Engineer: The target is a bacterial DUF3768 domain-containing protein, with this sequence: MASRGEDTCARNSDRQAQIRALNDRLRTVHRGGQMAATQGVCSLGIGVVPLILKAVSEFSDFTPDNDPYGEHDFGALWVEGHHVYWKVDYYDRNLIYGSPDPANPEVTTRVLTIMLASEY

The starting binder is a nanobody (VHH), with this sequence: EVQLVESGGGVVQPGGSLRLSCAASGFSLIIFDMYWYRQAAGIERELIASILRSGLTNYVDSVKGRFTISRDNSENTMYLQMNSLRAEDTGLYYCAARRRLNRYGEDEYWGQGTLVTVSS

The predicted pose of the binder on its target:
Amino acid sequence: MASRGEDTCARNSDRQAQIRALNDRLRTVHRGGQMAATQGVCSLGIGVVPLILKAVSEFSDFTPDNDPYGEHDFGALWVEGHHVYWKVDYYDRNLIYGSPDPANPEVTTRVLTIMLASEY
Amino acid sequence: EVQLVESGGGVVQPGGSLRLSCAASGFSLIIFDMYWYRQAAGIERELIASILRSGLTNYVDSVKGRFTISRDNSENTMYLQMNSLRAEDTGLYYCAARRRLNRYGEDEYWGQGTLVTVSS
């Protein structure tokens, strides 16, 4: 790749990698944002919810089809017979609009929501 | 058919109260952020209150302390309790639901509006 084209590509790739890293940190170690579960997930019972949290934390089945932007912001999996989705949303700091820059945690409130596939 | 339907509007005297409802059909509100907007004659539609899927609420200053937004996911409905109504609260009240698909797209649904008239 040419150096000037690589500089532009590198900035875009750096931004995508920053978003992915922030999303992965939230998903895997529960830091840098908020974790939420729907009532449907919570209703599965106290024995199932920790298993779902663990499975989401360990999720790694990202493909170009399900993760076309490389942000690691969505996944689907089966846990204990339940079809579960998880999704990271990027809000502004007031939680009204989308974040002006999802790569910048100073202007972003990152929320990971775990839900049943039937709720989506 | 995906639909949001507002109800509960009407005519009320200054100082009175109304409770608006926004019922969703064809989709679940559980993973949506919900919003109330107001449009007075000759004015652009303005956001007045929001409630996120997490339950976090926000209000504009003009309604803070007088209006309370809430949601009941089991009824698939959002509410706006409006107290201490003033003539300037007169307008068409709309509900909206948004969820982010990714940073490039979102689902957004609107109701048709319910009229609130505050007159002596």
């Amino acid at each position: 790749m040419a150096s000037r084209g690589e500089d532009t590509c590198a900035r875009n790739s750096d931004r995508q990698a920053q978003i992915r890293a922030l999303n992965d940190r939230l998903r895997t170690v529960h830091r840098g944002g908020q974790m939420a579960a729907t009532q449907g997930v919570c209703s599965l019972g106290i024995g199932v919810v920790p298993l779902i949290l663990k499975a989401v934390s360990e999720f790694s089945d990202f493909t170009p089809d399900n993760d076309p932007y490389g942000e690691h912001d969505f996944g689907a999996l089966w846990v204990e017979g339940h079809h579960v989705y998880w999704k990271v949303d990027y809000y502004d700091r007031n939680l009204i609009y989308g974040s002006p820059d999802p790569a910048n945690p100073e202007v972003t409130t990152r929320v990971l929501t775990i839900m049943l596939a039937s709720e989506y | 058919e995906v639909q949001l339907v507002e109800s509960g509007g009407g005519v009320v005297q200054p100082g009175g109260s109304l409770r608006l409802s926004c019922a969703a059909s064809g989709f679940s509100l559980i993973i949506f952020d919900m919003y109330w907007y107001r449009q007075a004659a000759g004015i652009e539609r303005e956001l007045i209150a929001s409630i996120l899927r997490s339950g976090l609420t926000n209000y504009v200053d003009s309604v803070k302390g007088r209006f309370t937004i809430s949601r009941d996911n089991s009824e698939n409905t959002m509410y706006l309790q409006m107290n201490s109504l003033r003539a300037e609260d007169t307008g068409l009240y709309y509900c909206a639901a948004r969820r982010r698909l990714n940073r490039y797209g979102e689902d957004e649904y609107w109701g048709q509006g319910t009229l609130v008239t505050v007159s002596s």

Where do they meet?

Analyst: The site spans target strands carrying K87, D89, Y91 and M115, flanked by loops and helix bearing Y69, E71, N94 to I96, E119 and Y120. All structures and outcomes here are computed, with none measured by experiment. Numbering runs sequentially along each chain, without an antibody scheme.

In the binder's CDR1, I30 and I31 rest against the target, D33 hydrogen-bonds to target Y91, and Y35 to the backbone of target I96. In CDR2, L52 and L56 cover target L95, while R53 forms a salt bridge with target D89. In CDR3, R103 pairs with target E71.

Engineer: The first step combines binder mutations Y35V in CDR1 with R100Q and R103N in CDR3. How does it fare?

Analyst: It ranks about the same, so the starting design stays. V35 loses the hydrogen bond to target I96, and N103 loses the salt bridge to target E71. Position 100 trades its backbone hydrogen bond to target K87 for a bond to the backbone of Y90. Elsewhere, binder S50 and S54 reach target L95 and T113, though binder R53 nears the like charge of target K87. Gains and losses may roughly cancel.

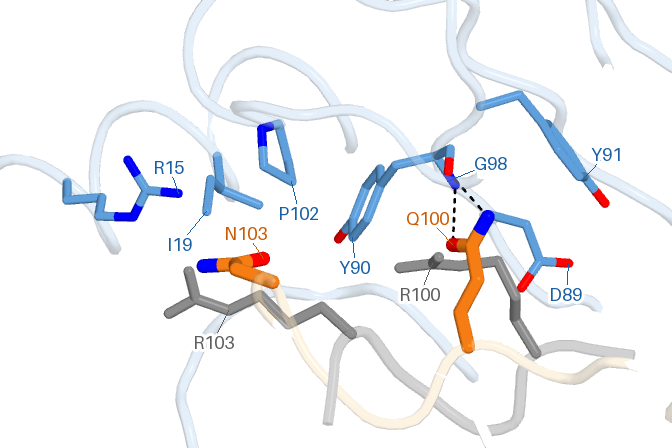
R100Q and R103N near target D89, Y90 and Y91, with old side chains gray, new ones orange and target residues blue. In every panel, a dashed line is a polar contact in that particular model; only those that persist from model to model count as bonds in the text.

Engineer: What about I31V and D33T in CDR1, with L52N in CDR2?

Analyst: That design is predicted to bind worse. Originally, I31 lies against target M115 and Y120, D33 bonds to target Y91, and L52 covers target L95. The variant cannot be placed reliably, so its contacts are unknown. Less nonpolar surface or the missing carboxylate could each contribute.

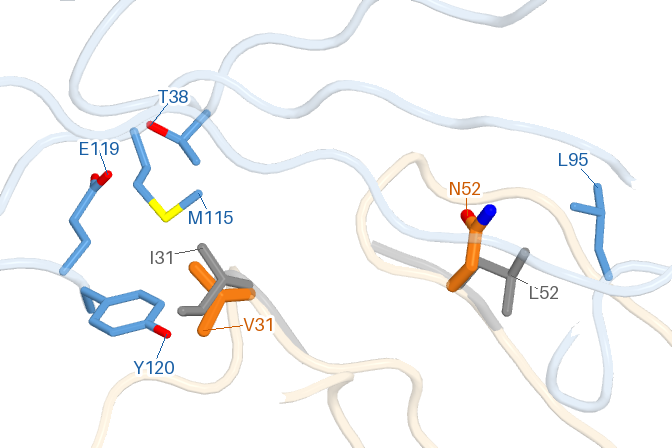
L52N and I31V laid onto the earlier pose, beside target L95, M115 and Y120.

Engineer: And I31V together with N102Y and R103W in CDR3?

Analyst: It ranks lower than the start. N102 only grazes target Y69 and K87 beforehand, whereas R103 has a salt bridge to target E71 that tryptophan cannot make. Two bulky rings may also crowd the loop, but there is no dependable model of the complex to check that.

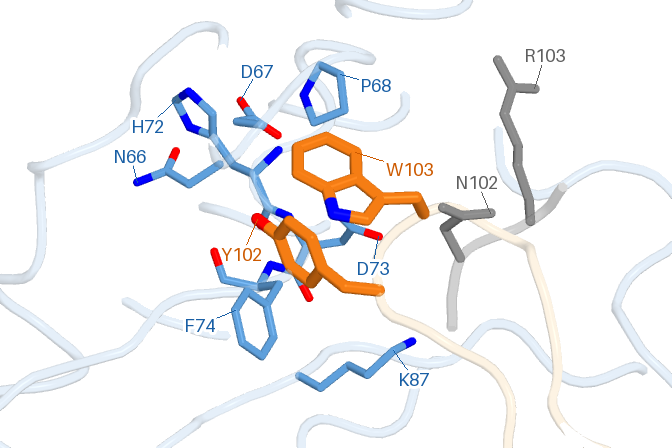
R103W and N102Y overlaid on the earlier pose, near target D73, F74 and K87.

Engineer: What does F32H in CDR1 do alone?

Analyst: It ranks far higher and becomes the best design so far. Neither phenylalanine nor histidine keeps a steady contact with the target. However, the binder shifts, bringing its Y35 and framework L47 against target Y97, while framework Y37 hydrogen-bonds to that same tyrosine. The effect appears indirect: the smaller, more polar ring may change how CDR1 settles. F32H is carried forward.

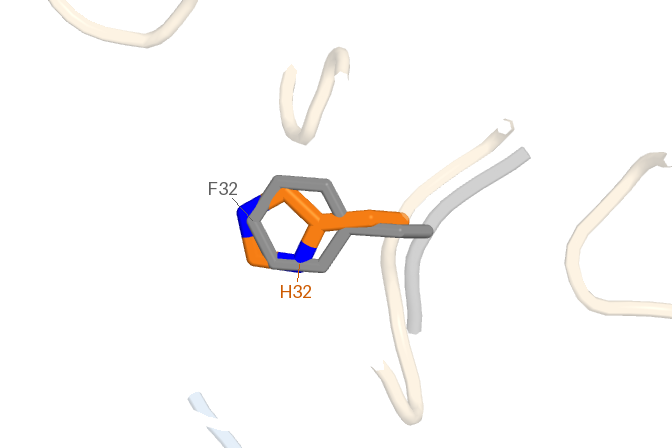
F32H, with no target residue near enough to be drawn.

Engineer: From there, how does E106D in CDR3 compare?

Analyst: It is expected to be a weaker binder. E106 has no lasting target contact, and the shorter aspartate just brushes target G98. Binder R100 gains contact with target Y91, but binder I30, I31 and Y35 lose target T38, M115 and Y97, respectively. Even with its charge preserved, a mutation seems able to disturb packing elsewhere.

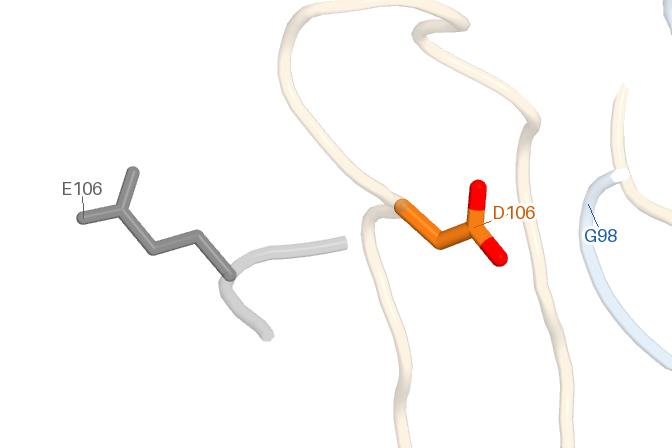
E106D beside target G98, with the old binder laid onto the new pose.

Engineer: What happens with D33A in CDR1?

Analyst: Predicted binding is far worse. D33 both hydrogen-bonds to target Y91 and lies against it, and alanine's methyl group cannot form that bond. No reliable pose emerges, which suggests that this polar contact helps anchor the binder.

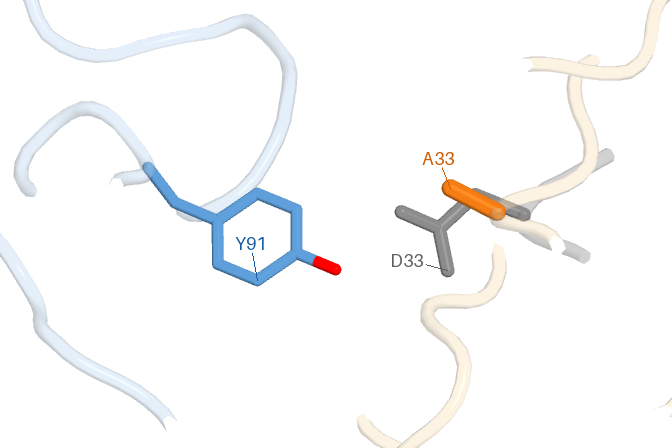
D33A next to target Y91.

Engineer: And R99G in CDR3?

Analyst: This ranks far lower. In the best design so far, R99 lies along target Y120 and hydrogen-bonds to its backbone. Glycine removes the side chain and makes the loop more flexible. Either effect might explain why the variant's placement is uncertain.

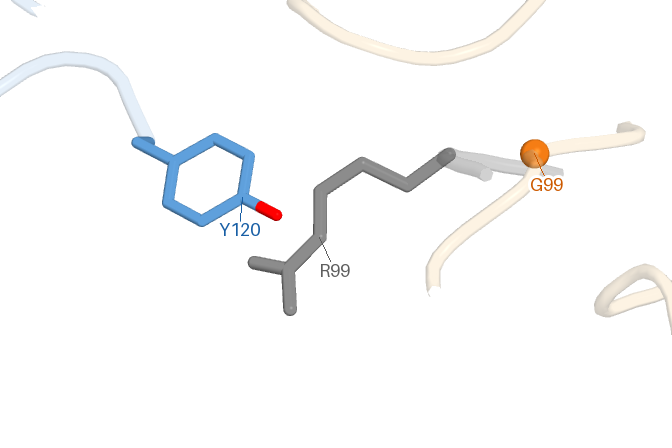
R99G next to target Y120.

Engineer: What about R103I, in the same loop?

Analyst: A much weaker binder is expected, with no trustworthy pose. R103 rests on target Y69 and forms a salt bridge with E71, and isoleucine has neither its reach nor its charge. Yet R103N was tolerated in the first step, with other mutations and before F32H. The cost of losing arginine probably depends on the replacement and its surroundings.

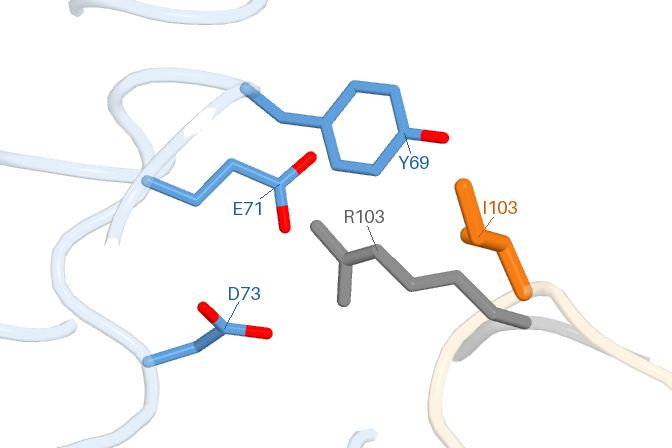
R103I among target Y69, E71 and D73.

Engineer: How does N58Y in CDR2 fare?

Analyst: It ranks far lower. N58 hydrogen-bonds to the backbone of target N94 and sits against I96, while tyrosine only skims both. The binder shifts, and its I30, I31 and Y35 lose target T38, M115 and Y97. The ring may be too large for a spot where a small amide reaches the backbone.

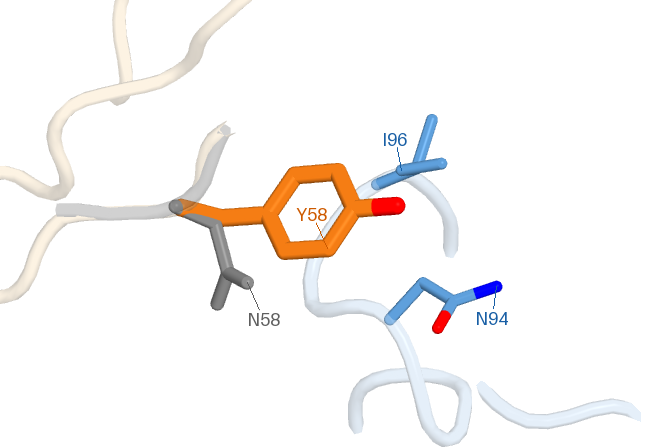
N58Y near target N94 and I96, with the old binder laid onto the new pose.

Engineer: The next step changes each CDR, with I31L, R53D and N102G. What is the result?

Analyst: It is predicted to bind worse. L31 keeps target Y120 but loses M115. D53 finds a salt bridge with target K87, but sits near the like charge of D89, arginine's former partner. G102 gives up hydrogen bonds to target D73 and the V88 backbone, along with contact with Y90. The pose moves, gaining contacts at target Q34, V111 and T113 while losing others at T38 and Y97. No single mutation can be blamed.

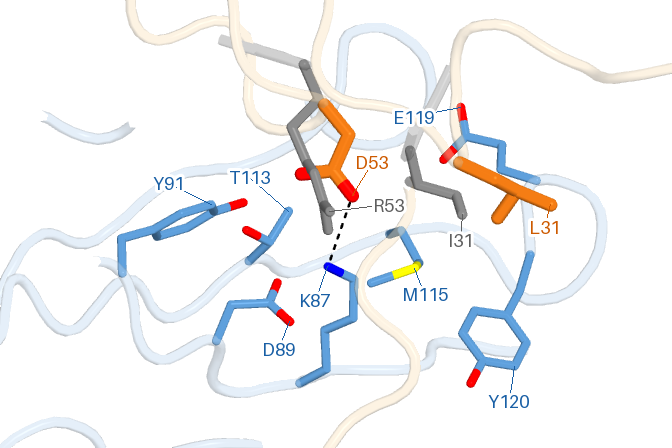
R53D and I31L with target K87, D89, M115 and Y120.

Engineer: What about I31Y and D33E in CDR1, plus Y104I in CDR3?

Analyst: That combination ranks far lower. Y104 has no persistent contact in the best design so far, whereas I31 fits against target M115 and Y120, and D33 bonds to target Y91. Larger side chains might spoil those fits, but the mutations come together and the variant has no reliable placement.

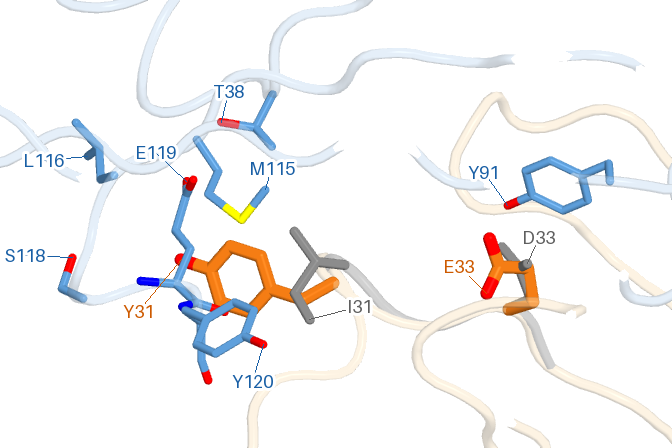
I31Y and D33E laid onto the earlier pose, near target Y91, M115 and Y120.

Engineer: And I30S alone, in CDR1?

Analyst: Weaker binding is predicted. Isoleucine nestles against target T38 and E119, which the small serine hardly reaches. Binder I31 picks up target E119, but binder Y35 loses its bond to target I96, and both Y35 and Y37 let go of target Y97. Bulk at position 30 may help seat the wider interface.

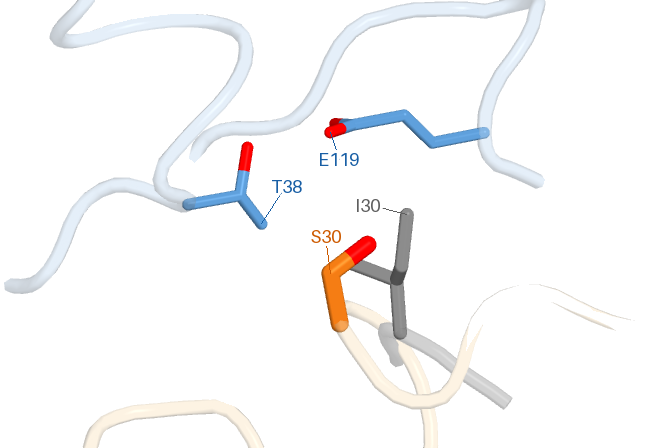
I30S beside target T38 and E119.

Engineer: How do I30V, R53F and R103E, one in each CDR, do together?

Analyst: They rank lower than the best design so far. V30 keeps target E119 but loses T38. F53 exchanges the salt bridge to target D89 for contact with T113. E103 puts a negative charge beside target E71, where arginine offered attraction, so repulsion is a plausible part of the cost.

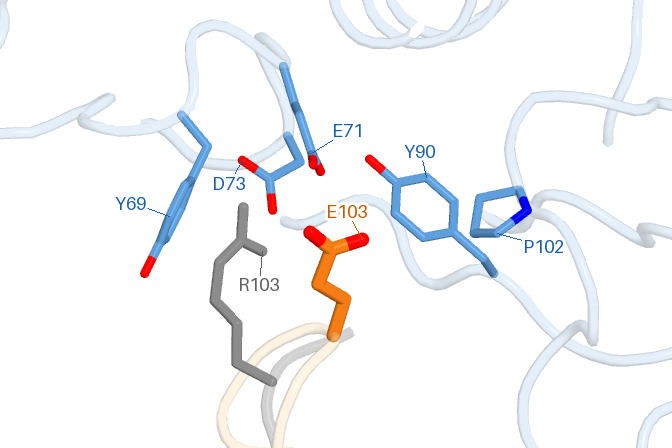
R103E near target Y69, E71 and D73.

Engineer: What does R53F do by itself?

Analyst: It is predicted to bind far worse. The ring lies against target T113 and M115, and the salt bridge to D89 disappears. Binder I31 loses target M115, while I30 and Y35 lose target T38 and Y97, so the ring may displace useful CDR1 packing. The drop is larger than in the previous step, which also included R53F, and the contacts do not clearly explain why.

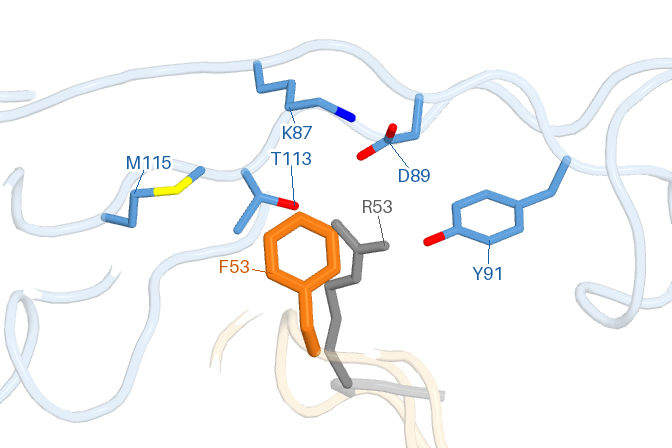
R53F among target D89, T113 and M115.

Engineer: What about R53L in CDR2, with R98N and L101P in CDR3?

Analyst: This is expected to be a stronger binder, and all three mutations join F32H in the best design so far. L53 gives up the salt bridge to target D89 and only lightly meets K87, Y91 and T113. N98 loses arginine's contact with target Y97. P101, however, sits against target D89 and Y91, where leucine made no steady contact. Proline restricts the backbone and may hold CDR3 in a useful shape, though its contribution is not isolated. The salt bridge from position 53 appears dispensable in this setting.

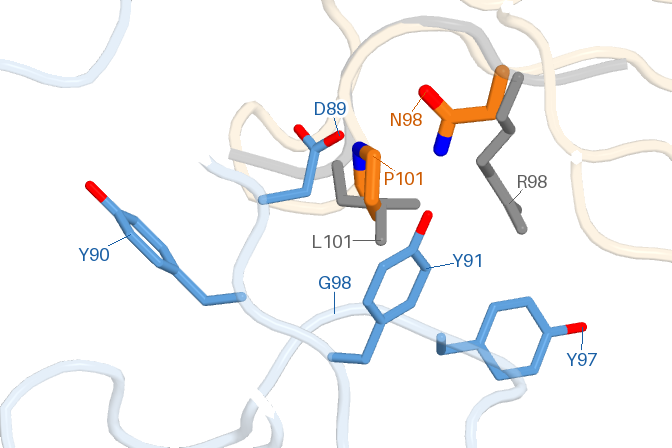
L101P and R98N with target D89, Y91 and Y97.

Engineer: On that design, what comes of L29T in CDR1, with L52F and S54F in CDR2?

Analyst: The result ranks far lower. Position 29 has no steady target contact either way, and F52 meets target Y91 and L95 as leucine did. F54 newly reaches target A36, V111 and T113, and other contacts appear, including binder R100 with target F74. But binder I30 loses target T38, and Y35 loses target Y97 and its bond to I96. The added rings may gain surface at the expense of CDR1's fit.

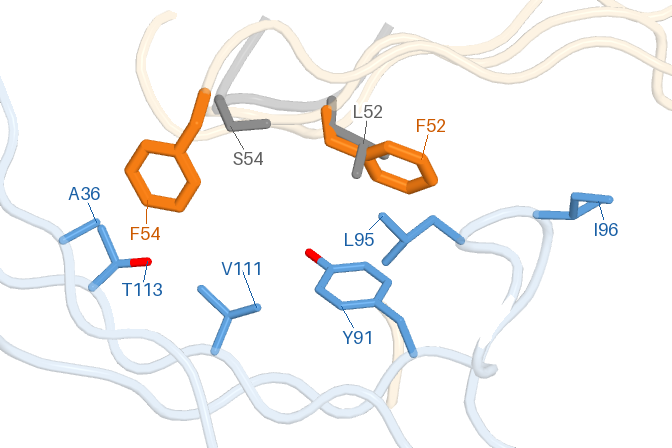
L52F and S54F near target A36, Y91, L95, V111 and T113.

Engineer: Which design is best overall?

Analyst: The one carrying F32H, R53L, R98N and L101P. It ranks far higher than the start, and its interface is predicted with moderate confidence. Its sequence is: EVQLVESGGGVVQPGGSLRLSCAASGFSLIIHDMYWYRQAAGIERELIASILLSGLTNYVDSVKGRFTISRDNSENTMYLQMNSLRAEDTGLYYCAANRRPNRYGEDEYWGQGTLVTVSS

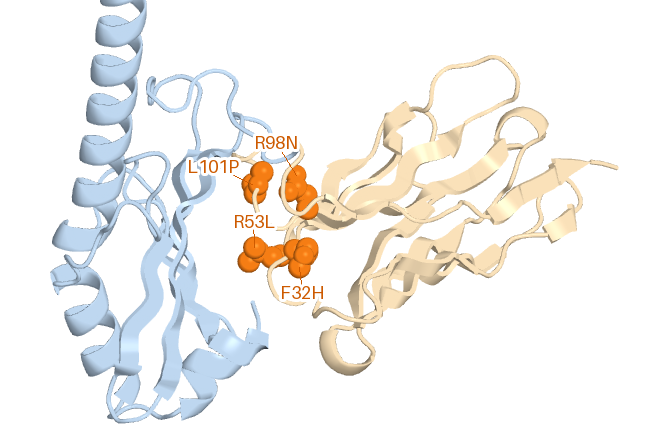
The final complex, with the target pale blue, the binder pale orange and side chains that differ from the start as orange spheres.

Engineer: So what does this target want from a binder?

Analyst: The predictions favor aliphatic side chains at binder 30 and 31, against target T38, E119, M115 and Y120, and short hydrogen-bonding ones at 33 and 58, for target Y91 and the backbone around N94 and L95. Binder Y35, Y37 and L47 gather around target Y97, an arrangement that appears with histidine at 32, while binder L52 and L56 cover target L95.

In CDR3, they favor arginines: R99 against target Y120, and R103 facing the acidic target E71 and D73. In the best design, binder R100 also pairs with target D73 and D89. Binder L53, N98 and P101 are supported only as a set.

They disfavor stripping the side chains at 30, 33 or 99, isoleucine at 103, aspartate at 106, and aromatic rings at 53 or 58. New contacts repeatedly fail to improve the ranking when the binder's existing hold on target T38 and Y97 slips.